Target, a RelE/ParE family type II toxin from the Parcubacteria group (possibly a single domain): MDKIKKFLRKRTQKEKEILLGILGLLEKREFFGLQIKKLRGTSYYRVRHGRFRIIFWYNKNNDFEVEKIEYRKESTYKDL

Starting binder, a 124-residue nanobody: QVQLQESGGGLEQAGDSLRLSCAASGLTISDYIMGWFRQAPGKEREFVAYIFVPLLATYYTNSVKGRFTISRDNAKNTVYLQMNSLKPEDTAVYYCARNDTGRLSPDESDYAYWGQGTQVTVSS

Folding the sequences together gives this model.
Amino acid sequence: MDKIKKFLRKRTQKEKEILLGILGLLEKREFFGLQIKKLRGTSYYRVRHGRFRIIFWYNKNNDFEVEKIEYRKESTYKDL
Amino acid sequence: QVQLQESGGGLEQAGDSLRLSCAASGLTISDYIMGWFRQAPGKEREFVAYIFVPLLATYYTNSVKGRFTISRDNAKNTVYLQMNSLKPEDTAVYYCARNDTGRLSPDESDYAYWGQGTQVTVSS
């Protein structure tokens, strides 16, 4: 089972639409308005949207790949 | 100590070209969003361009699109603004800034570190 698909199934319809929208933008390399950081010492990037984090990268052929999507229930002193 | 230092400003004639440099010290540019802003006399500071250095993703305000190019040299820890086809309305103090929020945006509230500025004057 695809871990990303499984994560998305557990989301509300509104959350799913937001996340899929962001994934589409990242695939098209349309970054304006997104909150993105390079994860130092790795090939990964992270998009933050509310409590969601999308970890992604572009492979040797420049294809978009999602490593994982996570939900952070509490973040009082991280990424702030 | 973190510093951004702009250089390369000067007096030019309309139609000329000029390249500005922004050298960073005490911080790296290679993982960040870097931006150029400008402030003309009697006006508020306005966004010019940004670059998200790791992906080389750029964005330009409409009035400079096609004439200005933002670029970087990671080995020199420096961002550039190549300004072609200069116009009198490009006259301003140009500021380099580093965006630490990670939001790819023209909003100066996302930029925490600022240089002192370099004057560009374009005569008709």

The site comprises target strand residues L34 to K38, Y45 and Y58, with loop residues F31, F32, G33 and R40. The binder's CDR2 covers the aromatic side chains, while CDR3 hydrogen-bonds along target G33 to I36. Numbering is sequential along each chain, not by an antibody scheme. All structures and binding changes here are computed, and none is measured.

The first design is T101->A/G102->S/R103->K. Binder T101 and G102 make backbone hydrogen bonds with target Q35 and I36, and R103 grazes target G33 to Q35. Predicted binding is greatly weakened relative to the starting binder, which remains the current lead. The model cannot place the variant reliably, and no single substitution can be blamed.

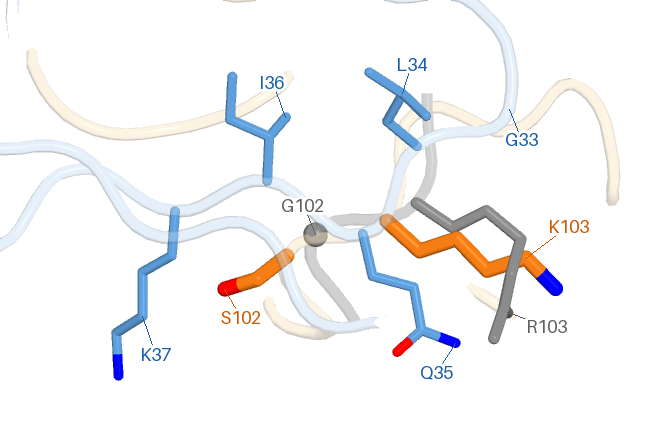
G102->S and R103->K beside target G33 to K37, with old side chains gray, new ones orange and target residues blue. The close-ups each come from a single predicted structure, whose polar contacts are dashed; some don't hold up in repeat predictions, and the text doesn't count them.

G102->I replaces the glycine whose backbone pairs with target I36. Per the model, binding moves sharply downward, with no dependable pose. A branched hydrophobe may fit poorly beside the polar target residues Q35 and K37.

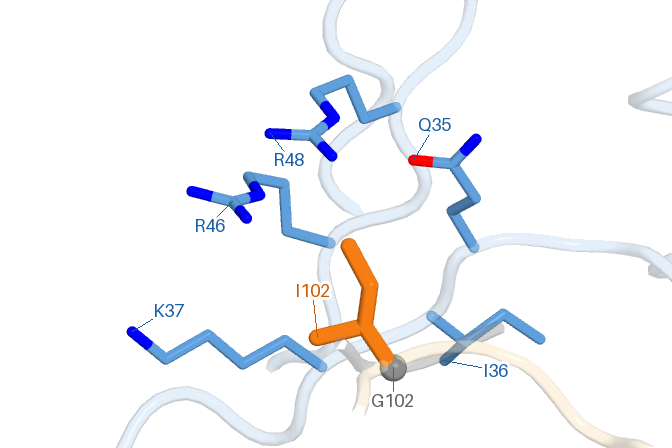
G102->I with target Q35, I36, K37, R46 and R48.

Y32->L/L55->K/T101->Y changes a tyrosine with no steady contact, a leucine lying against target F31, Y45 and Y58, and the threonine bonded to target Q35. Predicted binding is far worse, and the placement is uncertain. Putting a charge among aromatic rings is a plausible cost, though this design does not isolate it.

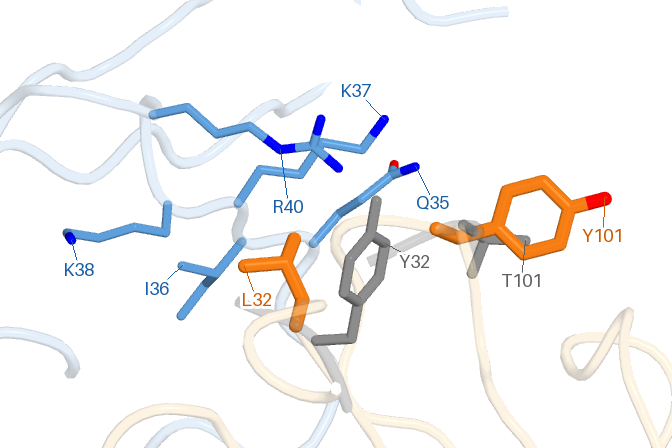
T101->Y and Y32->L, laid onto the earlier pose, with target Q35 to K38 and R40.

D100->A removes an aspartate that only brushes target K37. The model finds it beneficial, and it becomes the current lead. A100 has no steady target contact, but binder D31 now reaches target R40. The benefit may be indirect, through the way CDR3 sits.

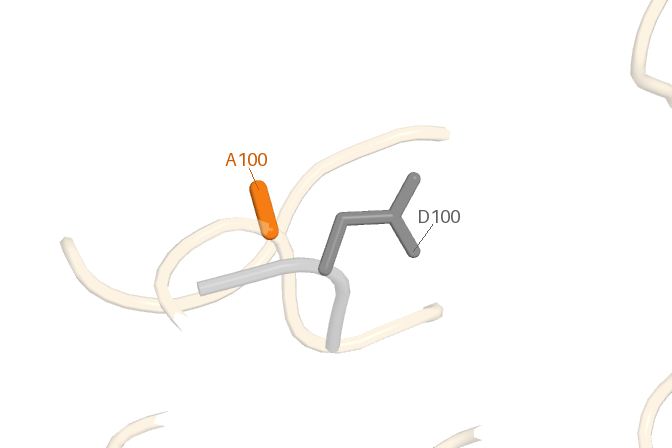
D100->A, with no target residue close enough to draw.

Y59->F takes the hydroxyl off a ring resting on target F32. Computed binding roughly holds, and the current lead keeps Y59. F59 still meets F32, although binder D31 loses target R40. The hydroxyl seems to contribute little.

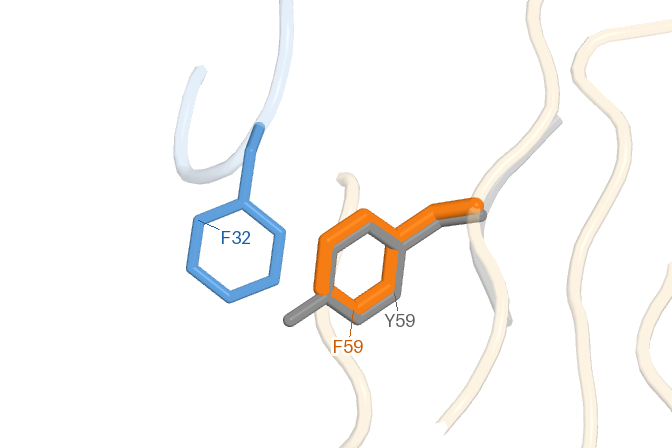
Y59->F with target F32.

Y59->W puts a larger ring at that same contact with target F32. The predicted effect is favorable, and W59 joins A100 in the current lead. The partner is unchanged, so the broader indole probably covers the phenyl ring more fully.

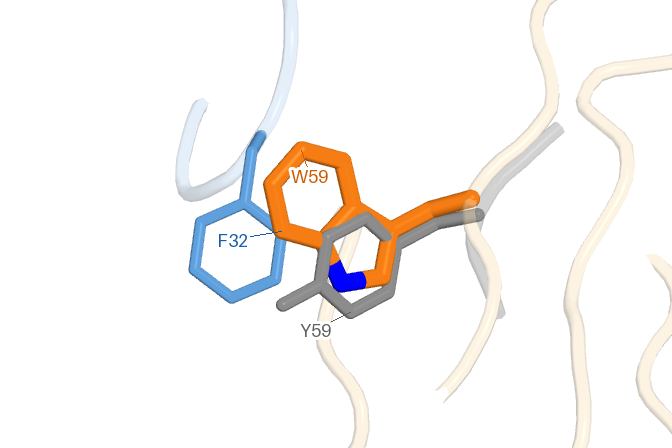
Y59->W with target F32.

G102->A adds a methyl where the binder backbone pairs with target I36. Modelled binding is weakened relative to the current lead. The hydrogen bond survives, and both A102 and binder F52 now touch target K37. These added contacts do not explain the loss, though a nonpolar group may be a poor neighbor for the lysine.

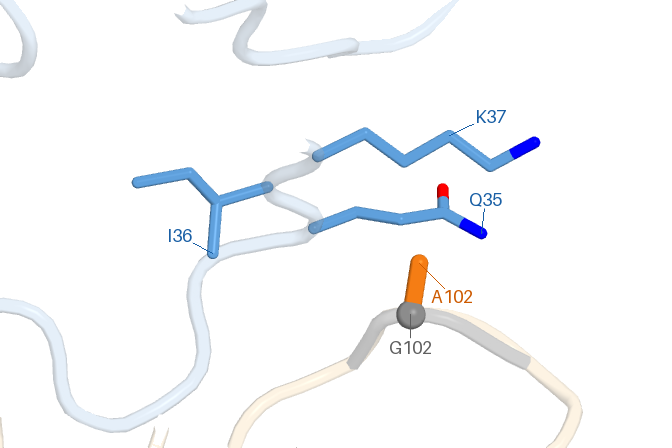
G102->A with target Q35, I36 and K37.

In Y32->G/L55->Q/L104->M, the tyrosine grazes target R40 and L55 sits against target F31, Y45 and Y58. L104 contacts target F31 and I36 and pairs with the backbone of G33 and L34. Per the model, binding falls steeply, and no reliable pose emerges. A polar residue at 55 or the lost ring at 32 could be responsible, but the effects cannot be separated.

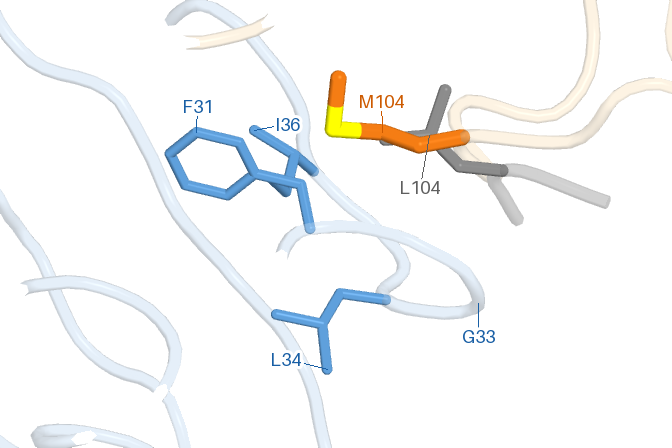
L104->M with target F31, G33, L34 and I36.

D31->V/Y32->F/P54->Y alters an aspartate now salt-bridged to target R40, the tyrosine just touching R40, and a proline against target K38 and Y45. Binding is predicted to be much worse, and the complex is poorly defined. Valine cannot keep the salt bridge, and tyrosine may crowd the proline's space, but neither is tested alone.

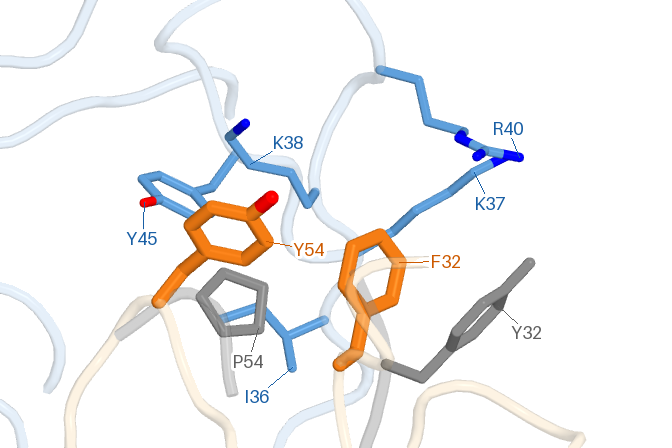
P54->Y and Y32->F, laid onto the earlier pose, with target I36 to K38, R40 and Y45.

T101->N/L104->M/P106->A changes the CDR3 residues that meet, respectively, target Q35, the F31 to I36 stretch, and F32. The computed verdict is beneficial, and all three substitutions enter the current lead. The backbone hydrogen bonds persist, A106 still touches F32, and M104 adds F32 to the leucine's partners. Binder D31 also contacts target K38. Methionine's reach may help, but this result belongs to the combination.

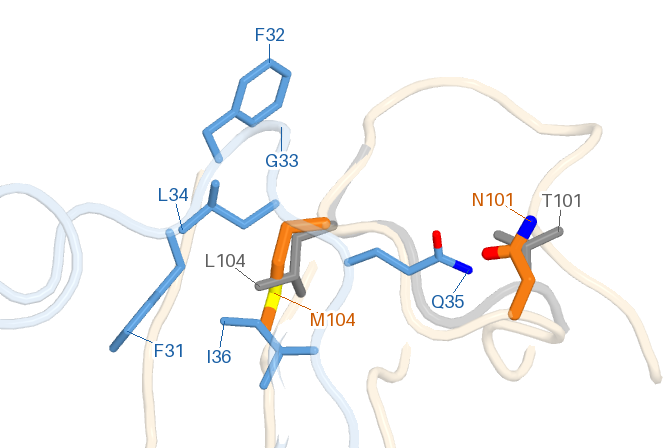
L104->M and T101->N with target F31 to I36.

F52->W enlarges a ring lying on target I36 and Y45. Predicted binding worsens. W52 keeps both partners and adds target F31, while binder D31 loses target K38. The bigger ring may push neighboring parts of the interface out of position.

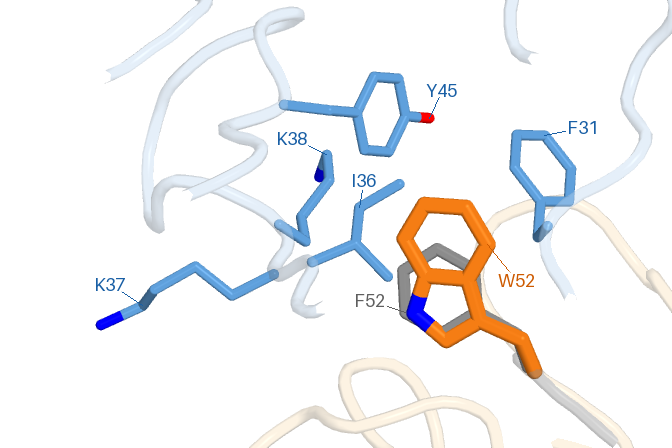
F52->W with target F31, I36, K37, K38 and Y45.

G102->N places an amide side chain at the backbone pairing with target I36. The predicted effect is about nil, and the current lead keeps glycine. N102 retains the pairing and touches target K37, while binder D31 loses target K38. Asparagine is larger than alanine, so size alone does not seem to govern this position. Its polarity, or its tolerance of glycine-like backbone angles, may matter.

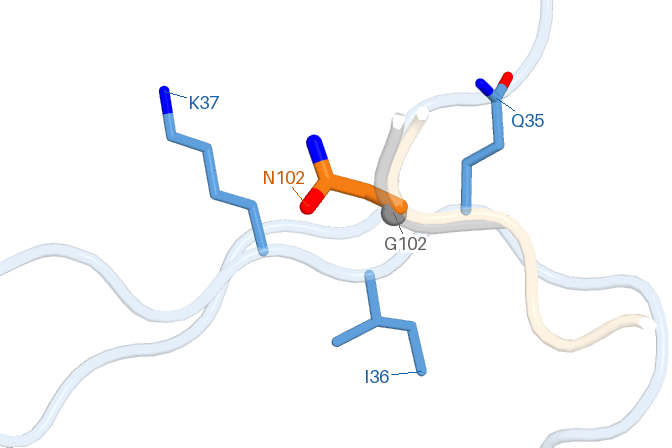
G102->N with target Q35, I36 and K37.

L55->H changes only the leucine set against target F31, Y45 and Y58. Modelled binding is greatly weakened. H55 makes no steady contact, and binder L56 takes over F31 and Y58. Binder P54 loses target K38 and Y45, and the salt bridge from D31 to target R40 breaks. The aromatic patch apparently prefers an aliphatic side chain strongly enough to shift the loop.

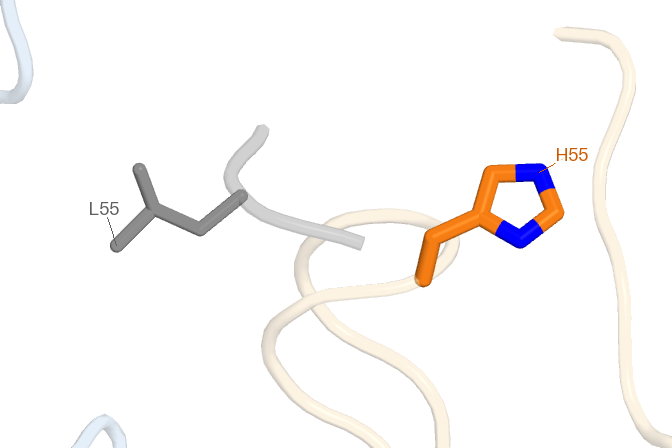
L55->H, with the old binder laid onto the new pose and no target residue close enough to draw.

A106->F puts a ring in place of a methyl touching target F32. Per the model, binding drops a long way. F106 still contacts F32, so the contacts offer no explanation. With binder Y50, W59 and M104 already around that ring, there may be room only for something compact, such as alanine or proline.

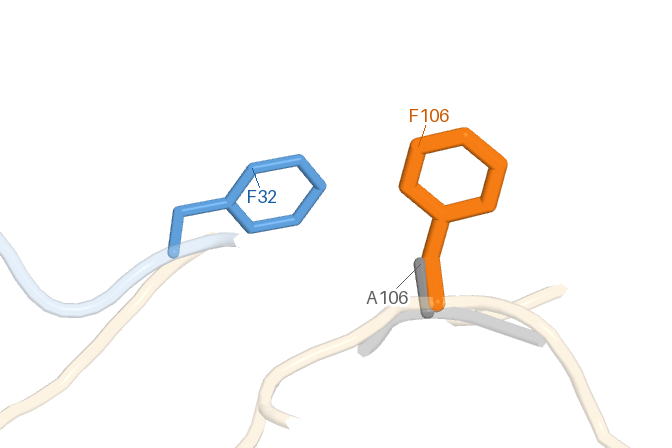
A106->F with target F32.

P54->V/L55->F/G102->N changes the CDR2 pair covering target F31, K38, Y45 and Y58, along with the glycine bonded to target I36. Predicted binding is far worse, with no trustworthy placement. Since G102->N alone is about neutral, suspicion falls on the CDR2 pair, perhaps through lost proline rigidity or excess bulk at 55.

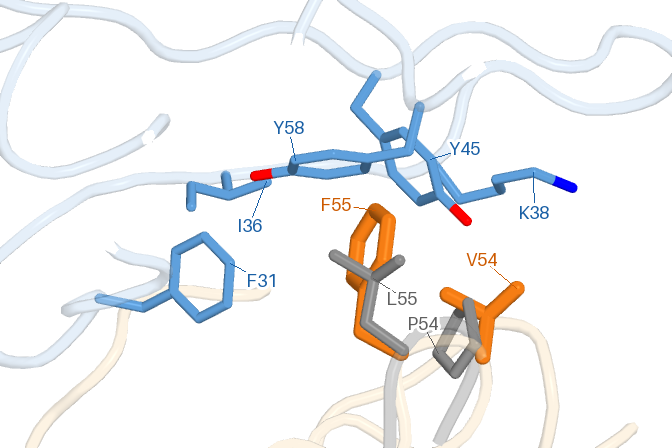
L55->F and P54->V, laid onto the earlier pose, with target F31, I36, K38, Y45 and Y58.

R103->G removes an arginine that lies along target Q35 and hydrogen-bonds to it. The model rates this strongly detrimental. G103 only skims target L34 to I36, binder N101 loses its bond to Q35, and M104 leaves target F31 and F32 for G33. New contacts from binder Y50 to the target F32 backbone and from F52 to target F31 do not compensate. The arginine probably helps hold CDR3 in register.

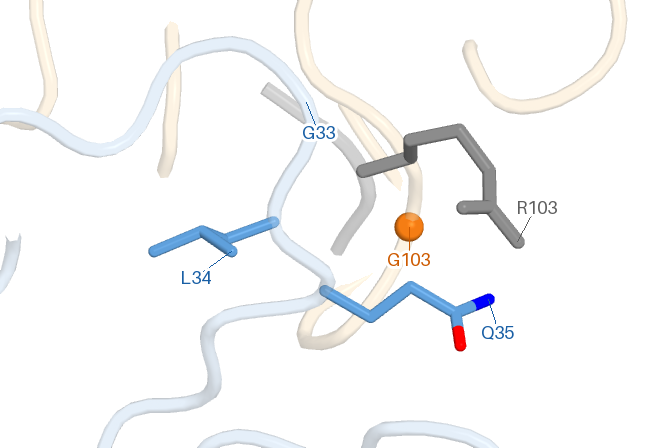
R103->G with target G33, L34 and Q35.

G102->L puts leucine at the backbone pairing with target I36. Computed binding worsens greatly. The pairing disappears, L102 merely brushes target L34 and Q35, and binder N101 and R103 both lose their hydrogen bonds to Q35. As with isoleucine, a bulky hydrophobe seems incompatible with the close approach of the two backbones.

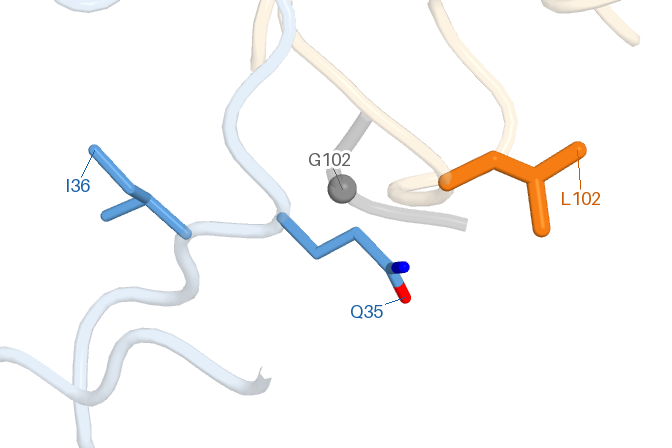
G102->L with target Q35 and I36.

M104->L restores leucine where methionine contacts target F31, F32 and I36 and pairs with G33 and L34. The predicted effect is unfavorable, so M104 stays. Leucine keeps the backbone bonds but misses F32, and binder D31 loses target K38. This reversal shows that methionine contributes in this background, probably because its longer, flexible chain reaches both rings.

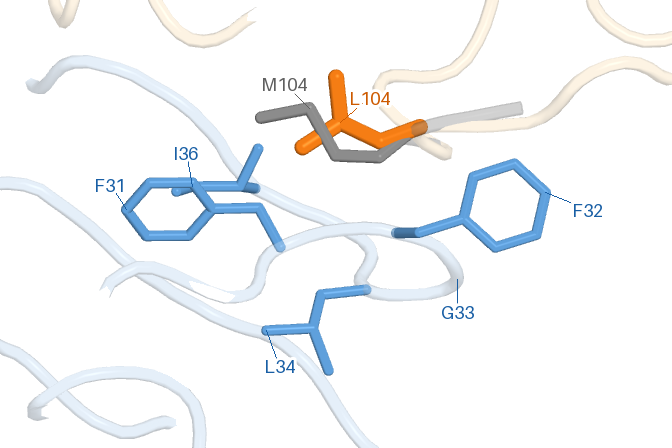
M104->L with target F31 to L34 and I36.

The best design carries Y59->W/D100->A/T101->N/L104->M/P106->A. It is predicted to bind far better than the starting binder, with a confidently modelled interface.

Final sequence: QVQLQESGGGLEQAGDSLRLSCAASGLTISDYIMGWFRQAPGKEREFVAYIFVPLLATWYTNSVKGRFTISRDNAKNTVYLQMNSLKPEDTAVYYCARNANGRMSADESDYAYWGQGTQVTVSS

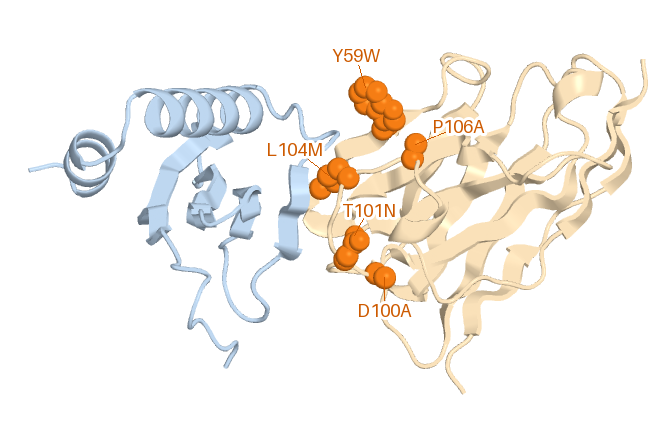
The final complex, with the target pale blue, the binder pale orange and side chains that differ from the start as orange spheres.

The predictions favor a binder that pairs its backbone with target G33 to I36 and fits closely against the neighboring aromatics. In CDR3, that means glycine at 102 (asparagine is tolerated), arginine at 103 for target Q35, and methionine at 104 to span target F31, F32 and I36. Alanine is preferred to aspartate at 100, while N101 and A106 have no demonstrated benefit of their own.

Around target F32, the model favors tryptophan at binder 59, alongside Y50 and a compact residue at 106. Binder F52, P54, L55 and A57 cover target F31, I36, Y45 and Y58, with leucine preferred to every alternative tried at 55. Binder D31 supplies a complementary charge near target K38 and R40.

The substitutions to avoid, on these predictions, are nonpolar side chains at 102, glycine at 103, histidine at 55, and larger rings at 52 or 106. An added contact is not enough to make a substitution worthwhile, especially when the backbone pairing or CDR2 packing is disturbed.